Researcher: The target is a bacterial DNA methyltransferase, with this sequence: MDQEKTIGFSELVRSAVKRIPRGRVATYGQIAKLAGNPRAARGVVWILHSSSGKHGLPWHRVINSRGVIALKPGTGLEEQVMRLVDEGVRVEPGGRVDLKKYQWAD

The starting binder is a nanobody: QVQLQESGGGLVQAGGSLRLSCAASGSGLSPSIMGWYRQAPGKQREFVAISAGGRTRYAGSVKGRFTISRDNAKNTVYLQMNSLEPEDTAVYYCNVWDSKGDYWGQGTQVTVSA

Computed backbone of the complex, before any changes:
Amino acid sequence: MDQEKTIGFSELVRSAVKRIPRGRVATYGQIAKLAGNPRAARGVVWILHSSSGKHGLPWHRVINSRGVIALKPGTGLEEQVMRLVDEGVRVEPGGRVDLKKYQWAD
Amino acid sequence: QVQLQESGGGLVQAGGSLRLSCAASGSGLSPSIMGWYRQAPGKQREFVAISAGGRTRYAGSVKGRFTISRDNAKNTVYLQMNSLEPEDTAVYYCNVWDSKGDYWGQGTQVTVSA
């Protein structure tokens, strides 16, 4: 329960992202809120970019607040689309995902 | 300006085959994601197949019967449709997505008669 040191924002972000169920998505702001700093969505982007491979994170399940995959072609967009499609998430042209249907009810 | 030219639709008997083509053209176009969608009368548009990053995926209803392929040198995507059923009757649209945005063709009618 108690720990010797306070769990940092990066660890809280990674923990929250690991909890997103297969076939669901979360927004960057949603993850920031779960990690204790609702104003730090850009920090979530940076943490996912810098540490997802090392920690095996389901980074593909995180999208922006408009329900759109934020990556550009050639920067991981294709991989994110294919991983979401593999999980049964409908990805519409332009990278649009229906948050009403697919957003994680954390 | 991006232009999409779809072709290959038509009338076919059940059990038959059709091959759709969609050529994308435009200055500086480098499509990373290309796909096929369809809309039957009275229904919402539905996903059929997608090609991205050298990989392909299919709607469950067409898996095993339809094959998407692409020729990157020509910016052309194909949909080979085998073992067609009347339920495949729809307008088929191609979609292309690159760094400039996503683009739609005007659609090509596929009608599968019993």
């Amino acid at each position: 329960m108690d720990q010797e040191k306070t769990i940092g924002f990066s660890e809280l972000v990674r923990s929250a992202v690991k909890r997103i169920p297969r076939g669901r998505v979360a927004t960057y702001g949603q993850i920031a809120k779960l990690a204790g700093n609702p104003r730090a969505a850009r920090g979530v982007v940076w943490i996912l970019h810098s540490s997802s491979g090392k920690h095996g994170l389901p980074w593909h399940r995180v999208i922006n607040s408009r329900g759109v995959i934020a990556l550009k072609p050639g920067t991981g967009l294709e991989e994110q689309v294919m991983r979401l499609v593999d999980e049964g998430v409908r990805v519409e042209p332009g990278g649009r995902v229906d948050l009403k249907k697919y957003q994680w009810a954390d | 300006q991006v232009q999409l030219q779809e072709s290959g639709g038509g009338l076919v008997q059940a059990g038959g085959s059709l091959r759709l083509s969609c050529a994308a053209s435009g200055s500086g176009l480098s499509p990373s994601i290309m796909g096929w969608y369809r809309q039957a009368p009275g229904k919402q548009r539905e996903f059929v197949a997608i090609s991205a990053g050298g990989r392909t995926r299919y709607a469950g209803s067409v898996k095993g019967r339809f094959t998407i392929s692409r020729d990157n040198a020509k910016n052309t995507v194909y949909l080979q449709m085998n073992s067609l059923e009347p339920e495949d009757t729809a307008v088929y649209y191609c979609n292309v997505w690159d760094s400039k945005g996503d683009y739609w063709g005007q659609g090509t009618q596929v009608t599968v008669s019993a």

Modeller: All the structures and outcomes we discuss are computed predictions about the binding interface, not measurements.

Researcher: Numbering each chain sequentially, the first mutation is T56M in the binder's CDR2, where Thr56 only grazes the target's Met82. Does this design show enhanced predicted affinity over the starting one, our reference?

Modeller: No, comparable. Met56 makes no lasting contact with the target, so its longer side chain probably has little to offer. The reference stays.

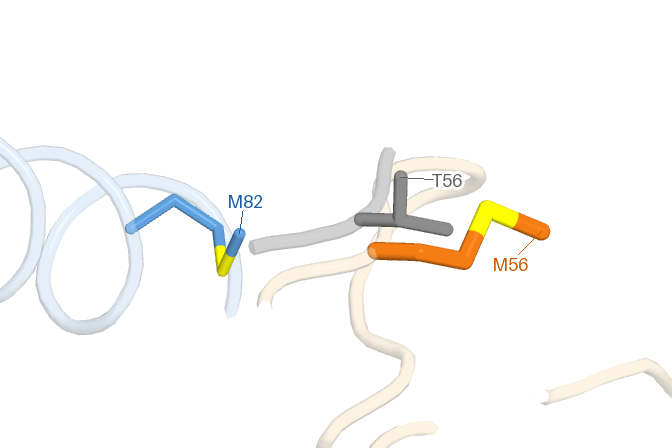
T56M near target Met82, with the old side chain in gray, the new one in orange and the target in blue. These views use one predicted model apiece and draw its polar contacts as dashes; the text follows the consensus of the predictions, so the two can differ.

Researcher: Binder Arg57 lies against the target's Met82, Val85 and Asp86, forming a salt bridge with the last. Is R57G predicted to bind less or more avidly than the reference?

Modeller: About equally avidly, so it is not kept. Gly57 just brushes Met82 and Val85, and binder Arg55 also loses its salt bridge to target Glu79. Arg57's contacts apparently bring little net gain, perhaps because immobilizing and desolvating a long, charged side chain is costly.

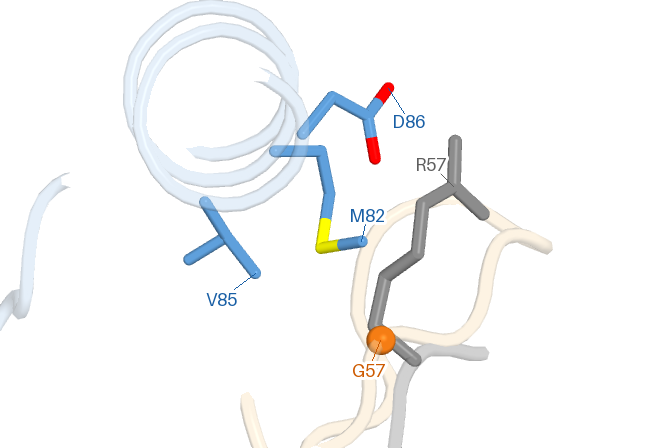
R57G beside target Met82, Val85 and Asp86.

Researcher: In CDR1, Ser32 rests on the target's Pro73 and Glu78. Would S32Y bind more weakly than the reference, or more strongly?

Modeller: Far more weakly, the prediction says. No reliable binding pose emerges, so I can only infer that a bulky ring does not fit where serine sits.

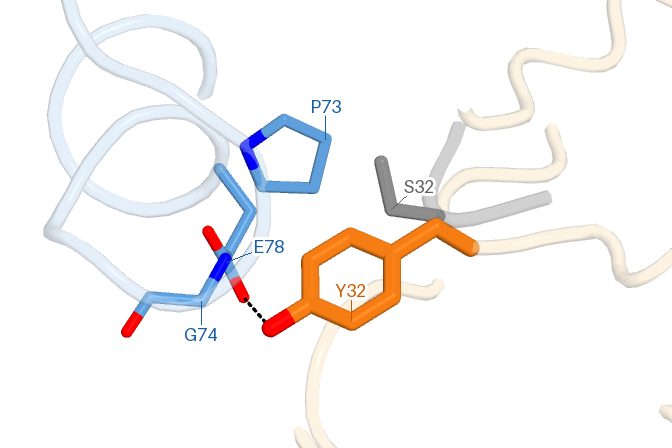
S32Y with target Pro73, Gly74 and Glu78.

Researcher: Its neighbour Ile33 contacts Leu77 and Val81 on a target helix. Is it correct to say that I33L outperforms the reference in predicted binding?

Modeller: No, it underperforms badly, and its placement on the target is uncertain. Leucine is as large as isoleucine and similarly hydrophobic but branches farther from the backbone, which suggests that shape matters here.

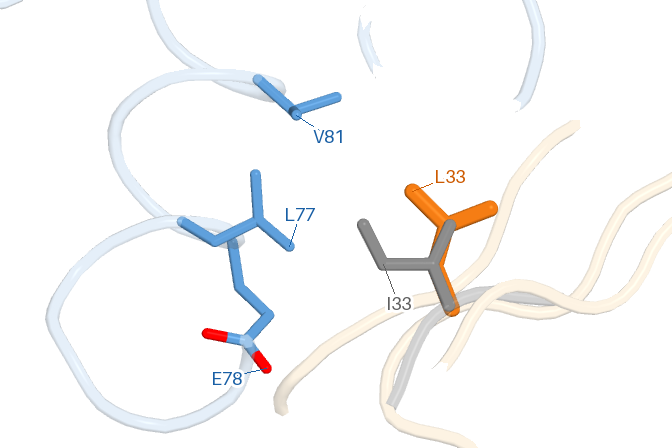
I33L laid onto the earlier design's pose, with target Leu77, Glu78 and Val81.

Researcher: Ile50 in CDR2 makes only glancing contact with the target's Val81 and Met82. What would you anticipate for binding with I50Y?

Modeller: A steep predicted decline, with no dependable pose. Light contact need not mean spare room, and tyrosine may crowd either the helix or the binder's own side chains.

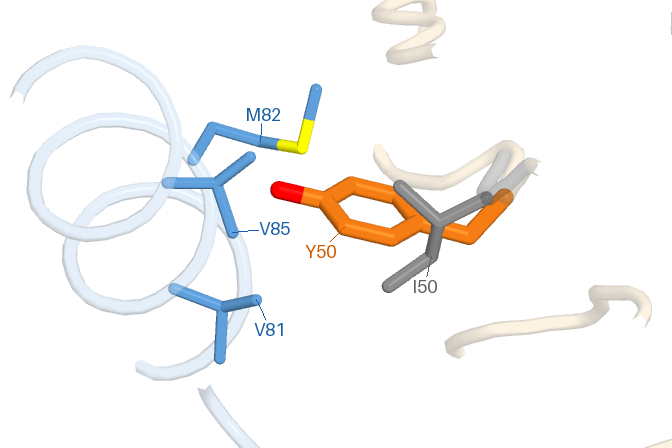
I50Y laid onto the earlier design's pose, with target Val81, Met82 and Val85.

Researcher: Trp97 in CDR3 spans the target's Leu77 and Val81 and its loop residues Gly94 and Gly95. Does W97F enhance modelled affinity over the reference?

Modeller: No, it is greatly diminished, and the model cannot place the binder with confidence. Phenylalanine is still aromatic, but may be too small to cover both helix and loop.

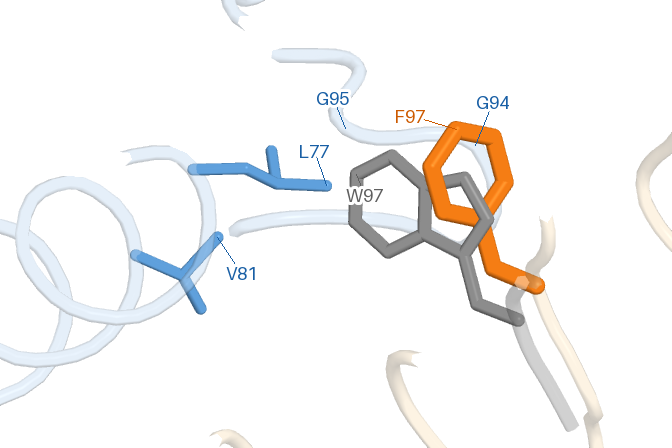
W97F among target Leu77, Val81, Gly94 and Gly95.

Researcher: Also in CDR3, Asp102 sits against the target's Pro93 and Gly94. Should I expect D102E to bind less or more avidly?

Modeller: Less avidly, by the prediction. Glu102 keeps Pro93, hydrogen-bonds to the Gly94 backbone and forms a salt bridge with target Arg96. Elsewhere, binder Phe47 gains contact with target Val85, while binder Ile33 loses target Val81. That hydrophobic loss may outweigh the gains, though the contacts do not settle it.

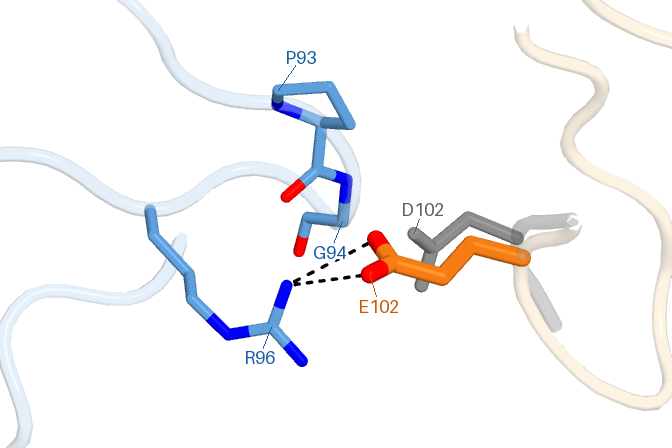
D102E next to target Pro93, Gly94 and Arg96.

Researcher: R57P replaces the binder arginine that meets target Met82, Val85 and Asp86. Would binding be weaker than the reference's, or stronger?

Modeller: Much weaker, as modelled, and without a trustworthy pose. Since glycine is tolerated, losing arginine is an unlikely explanation. Proline restricts the backbone and removes its amide hydrogen, which may distort CDR2.

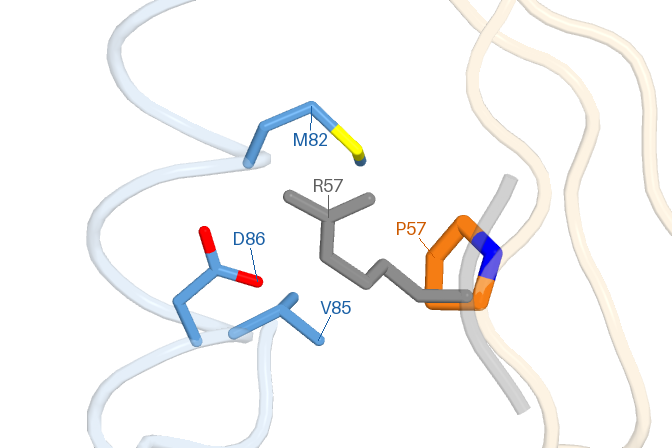
R57P facing target Met82, Val85 and Asp86.

Researcher: I50V trims the binder isoleucine that skims target Val81 and Met82. Is it fair to expect it to outperform the reference?

Modeller: No, it is predicted to underperform, and its pose is unresolved. With both smaller valine and larger tyrosine doing worse, isoleucine seems well matched to this space.

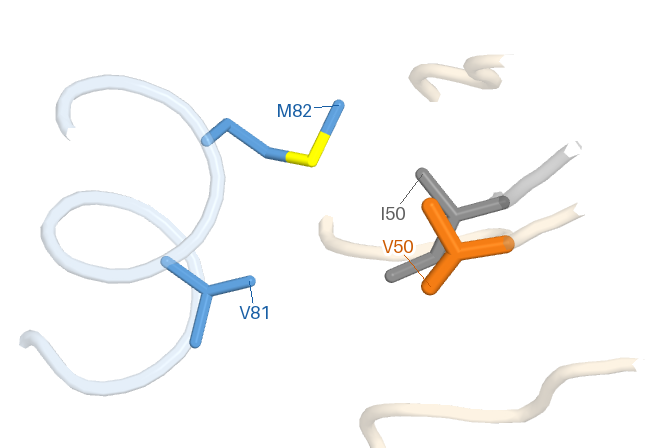
I50V near target Val81 and Met82.

Researcher: What would you anticipate from I33G, which removes the binder side chain resting on target Leu77 and Val81?

Modeller: A large decline in computed binding, with no clear docking arrangement. Glycine offers that hydrophobic patch nothing and may loosen CDR1. Together with leucine, it points to a need for isoleucine's particular shape.

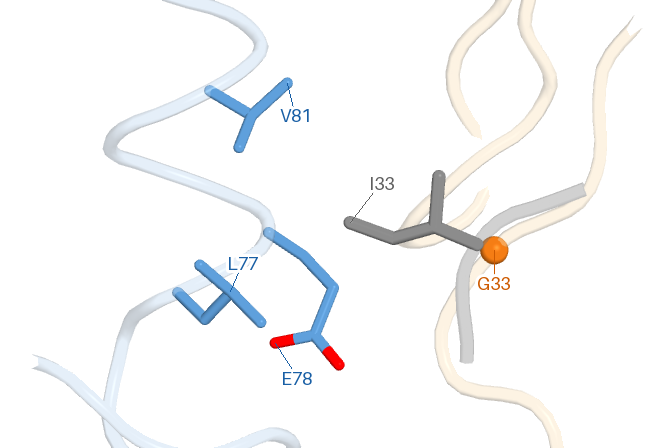
I33G laid onto the earlier design's pose, with target Leu77, Glu78 and Val81.

Researcher: Arg55 in CDR2 leans on the target's Met82 and forms a salt bridge with its Glu79. Does R55Y show enhanced predicted affinity?

Modeller: No, sharply diminished, and there is no reliable pose to inspect. Tyrosine lacks the positive charge that probably suits this acidic helix, and its rigid ring may fit poorly.

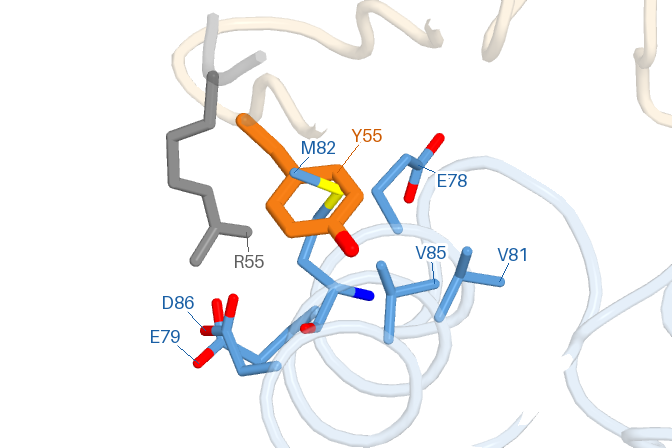
R55Y laid onto the earlier design's pose, with target residues including Glu79, Met82 and Asp86.

Researcher: And with R55L replacing that same partner of target Glu79 and Met82, does the design bind less or more avidly than the reference?

Modeller: Less avidly in the model, again with uncertain placement. Leucine could in principle nestle against methionine but cannot pair with a carboxylate, so hydrophobicity alone appears insufficient.

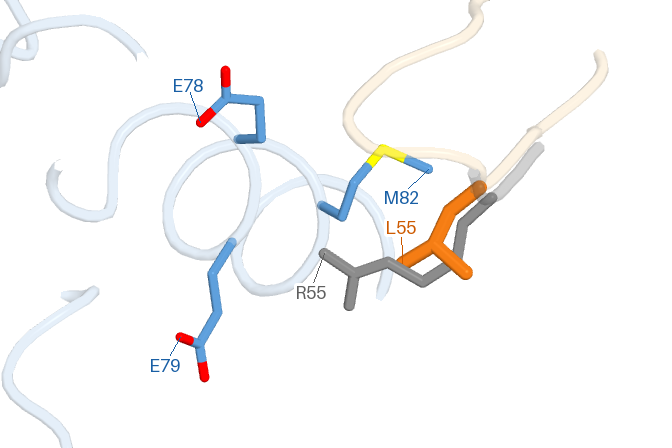
R55L alongside target Glu78, Glu79 and Met82.

Researcher: R57N puts a short amide in place of the binder arginine that covers target Met82 and Val85 and pairs with Asp86. Would it bind more weakly or more strongly?

Modeller: More strongly, the prediction says, and it becomes the reference. Asn57 contacts Val85 and hydrogen-bonds to Asp86. Binder Arg55 switches its salt bridge from target Glu79 to Asp86, while binder Asp102 loses contact with target Gly94. Asparagine plausibly makes room for Arg55 at Asp86 while holding on to that residue itself.

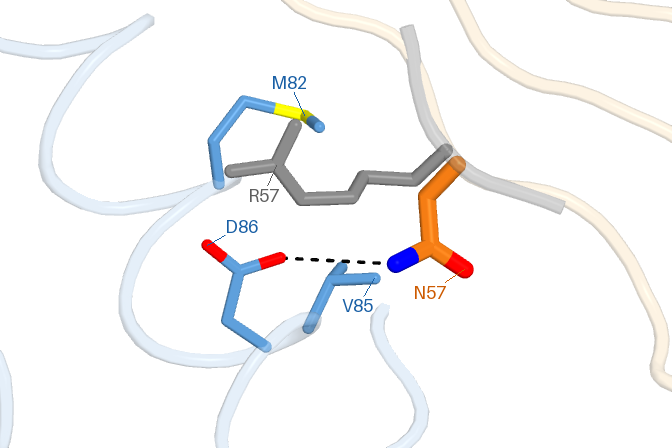
R57N with target Met82, Val85 and Asp86.

Researcher: With Asn57 carried forward, binder Arg55 touches target Met82 and pairs with Asp86. Is it correct to expect R55Y to outperform this reference?

Modeller: No, its predicted binding falls far short, with no credible pose. Tyrosine fares badly whichever acidic partner Arg55 has, consistent with a need for positive charge.

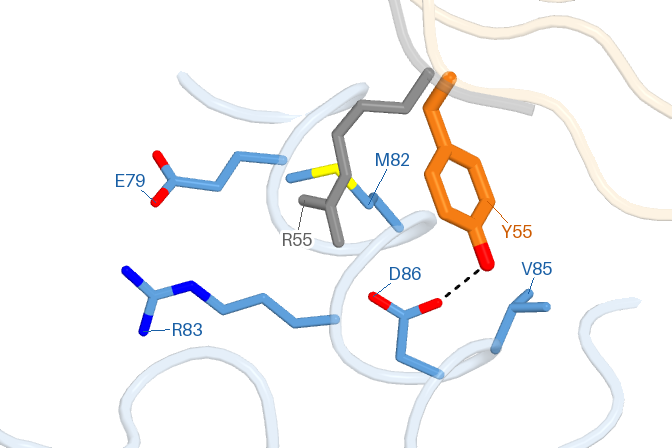
R55Y with target residues including Glu79, Met82 and Asp86.

Researcher: Pro31 in CDR1 has no stable contact with the target. What outcome would you anticipate for P31L?

Modeller: An improvement in predicted binding, so P31L joins R57N in the reference. Leu31 makes no consistent contact either, so the contacts do not explain the gain. Removing proline might let CDR1 settle more favorably.

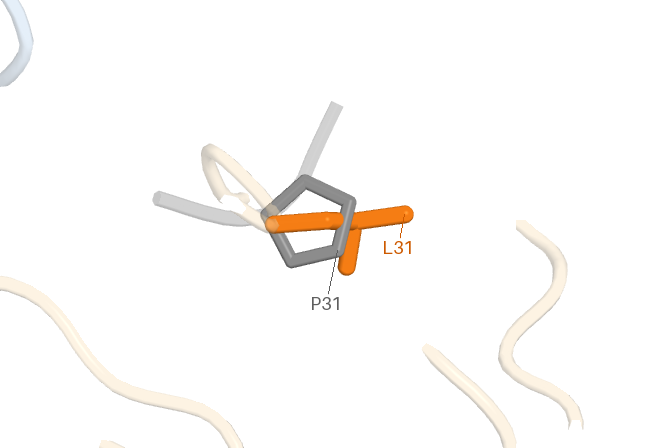
P31L, with no target residue close enough to be drawn.

Researcher: Asn95 in CDR3 lies against the target's Pro93. Does N95V enhance computed affinity over that reference?

Modeller: Yes, it is enhanced, and the reference now includes N95V too. Val95 still meets Pro93, while binder Tyr37 gains a hydrogen bond to target Glu92 and binder Trp97 gains contact with the same glutamate. A nonpolar side chain probably suits the proline ring better than an amide that must shed water.

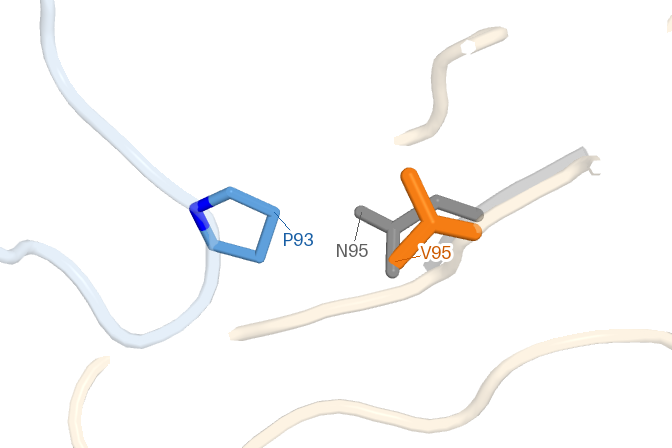
N95V beside target Pro93.

Researcher: Binder Asn57 touches target Val85 and hydrogen-bonds to Asp86. Is N57A predicted to bind less or more avidly than the reference?

Modeller: Less avidly, so Asn57 stays. Ala57 merely grazes Met82 and Val85, binder Phe47 loses contact with target Arg90, and binder Trp97 loses target Glu92. Alanine's side chain cannot hydrogen-bond, which supports the idea that asparagine contributes more than just a smaller size.

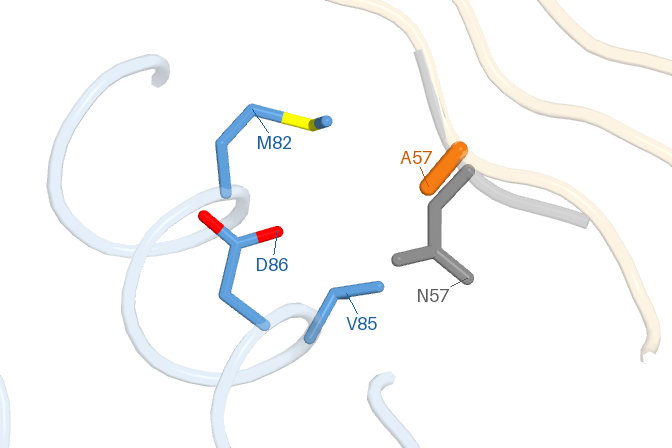
N57A near target Met82, Val85 and Asp86.

Researcher: R55E reverses the charge of the binder residue that rests on target Met82 and bridges to Asp86. Would binding be weaker or stronger?

Modeller: Far weaker, as predicted, so the reference is unchanged. Glu55 still contacts Met82, but places a negative charge close to Asp86. Trading attraction for repulsion is the likely cause.

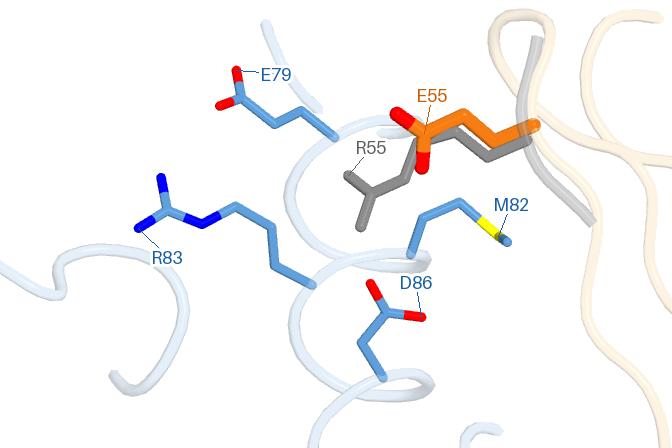
R55E among target Glu79, Met82, Arg83 and Asp86.

Researcher: Which design is best overall?

Modeller: The one combining P31L, R57N and N95V. It is predicted to bind far better than the start, and its interface is modelled with confidence. Its sequence is: QVQLQESGGGLVQAGGSLRLSCAASGSGLSLSIMGWYRQAPGKQREFVAISAGGRTNYAGSVKGRFTISRDNAKNTVYLQMNSLEPEDTAVYYCVVWDSKGDYWGQGTQVTVSA

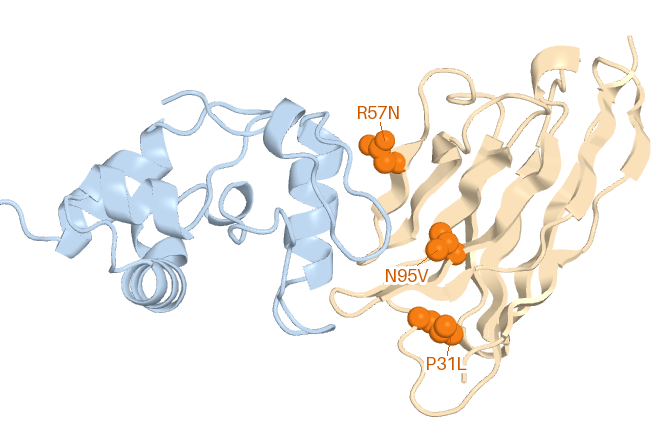
The whole final complex, with the target pale blue, the binder pale orange and the side chains that differ from the start as orange spheres.

Researcher: What does this target want from a binder?

Modeller: The predictions favor closely fitted hydrophobic side chains along its helix: binder Ile33 on target Leu77 and Val81, binder Ile50 on Met82, and the broad ring of binder Trp97 reaching from Val81 to the loop from Val91 to Gly95. At that loop's Pro93, they prefer nonpolar valine at binder position 95, alongside the binder's Tyr37 and Trp104.

At the target's Asp86, they favor a positive charge from binder Arg55 together with a short hydrogen-bond donor, Asn57. They also favor keeping binder Ser32 small where it hydrogen-bonds to target Glu78, and leucine over proline at binder position 31, apparently for indirect reasons. Aspartate is preferred to glutamate at binder position 102, and in the final design it reaches target Arg96 without the extra length.

In the binder, the predictions argue against bulky rings at 32, 50 and 55, proline at 57, reshaping or shrinking Ile33, Ile50 or Trp97, and removing or reversing the charge at 55.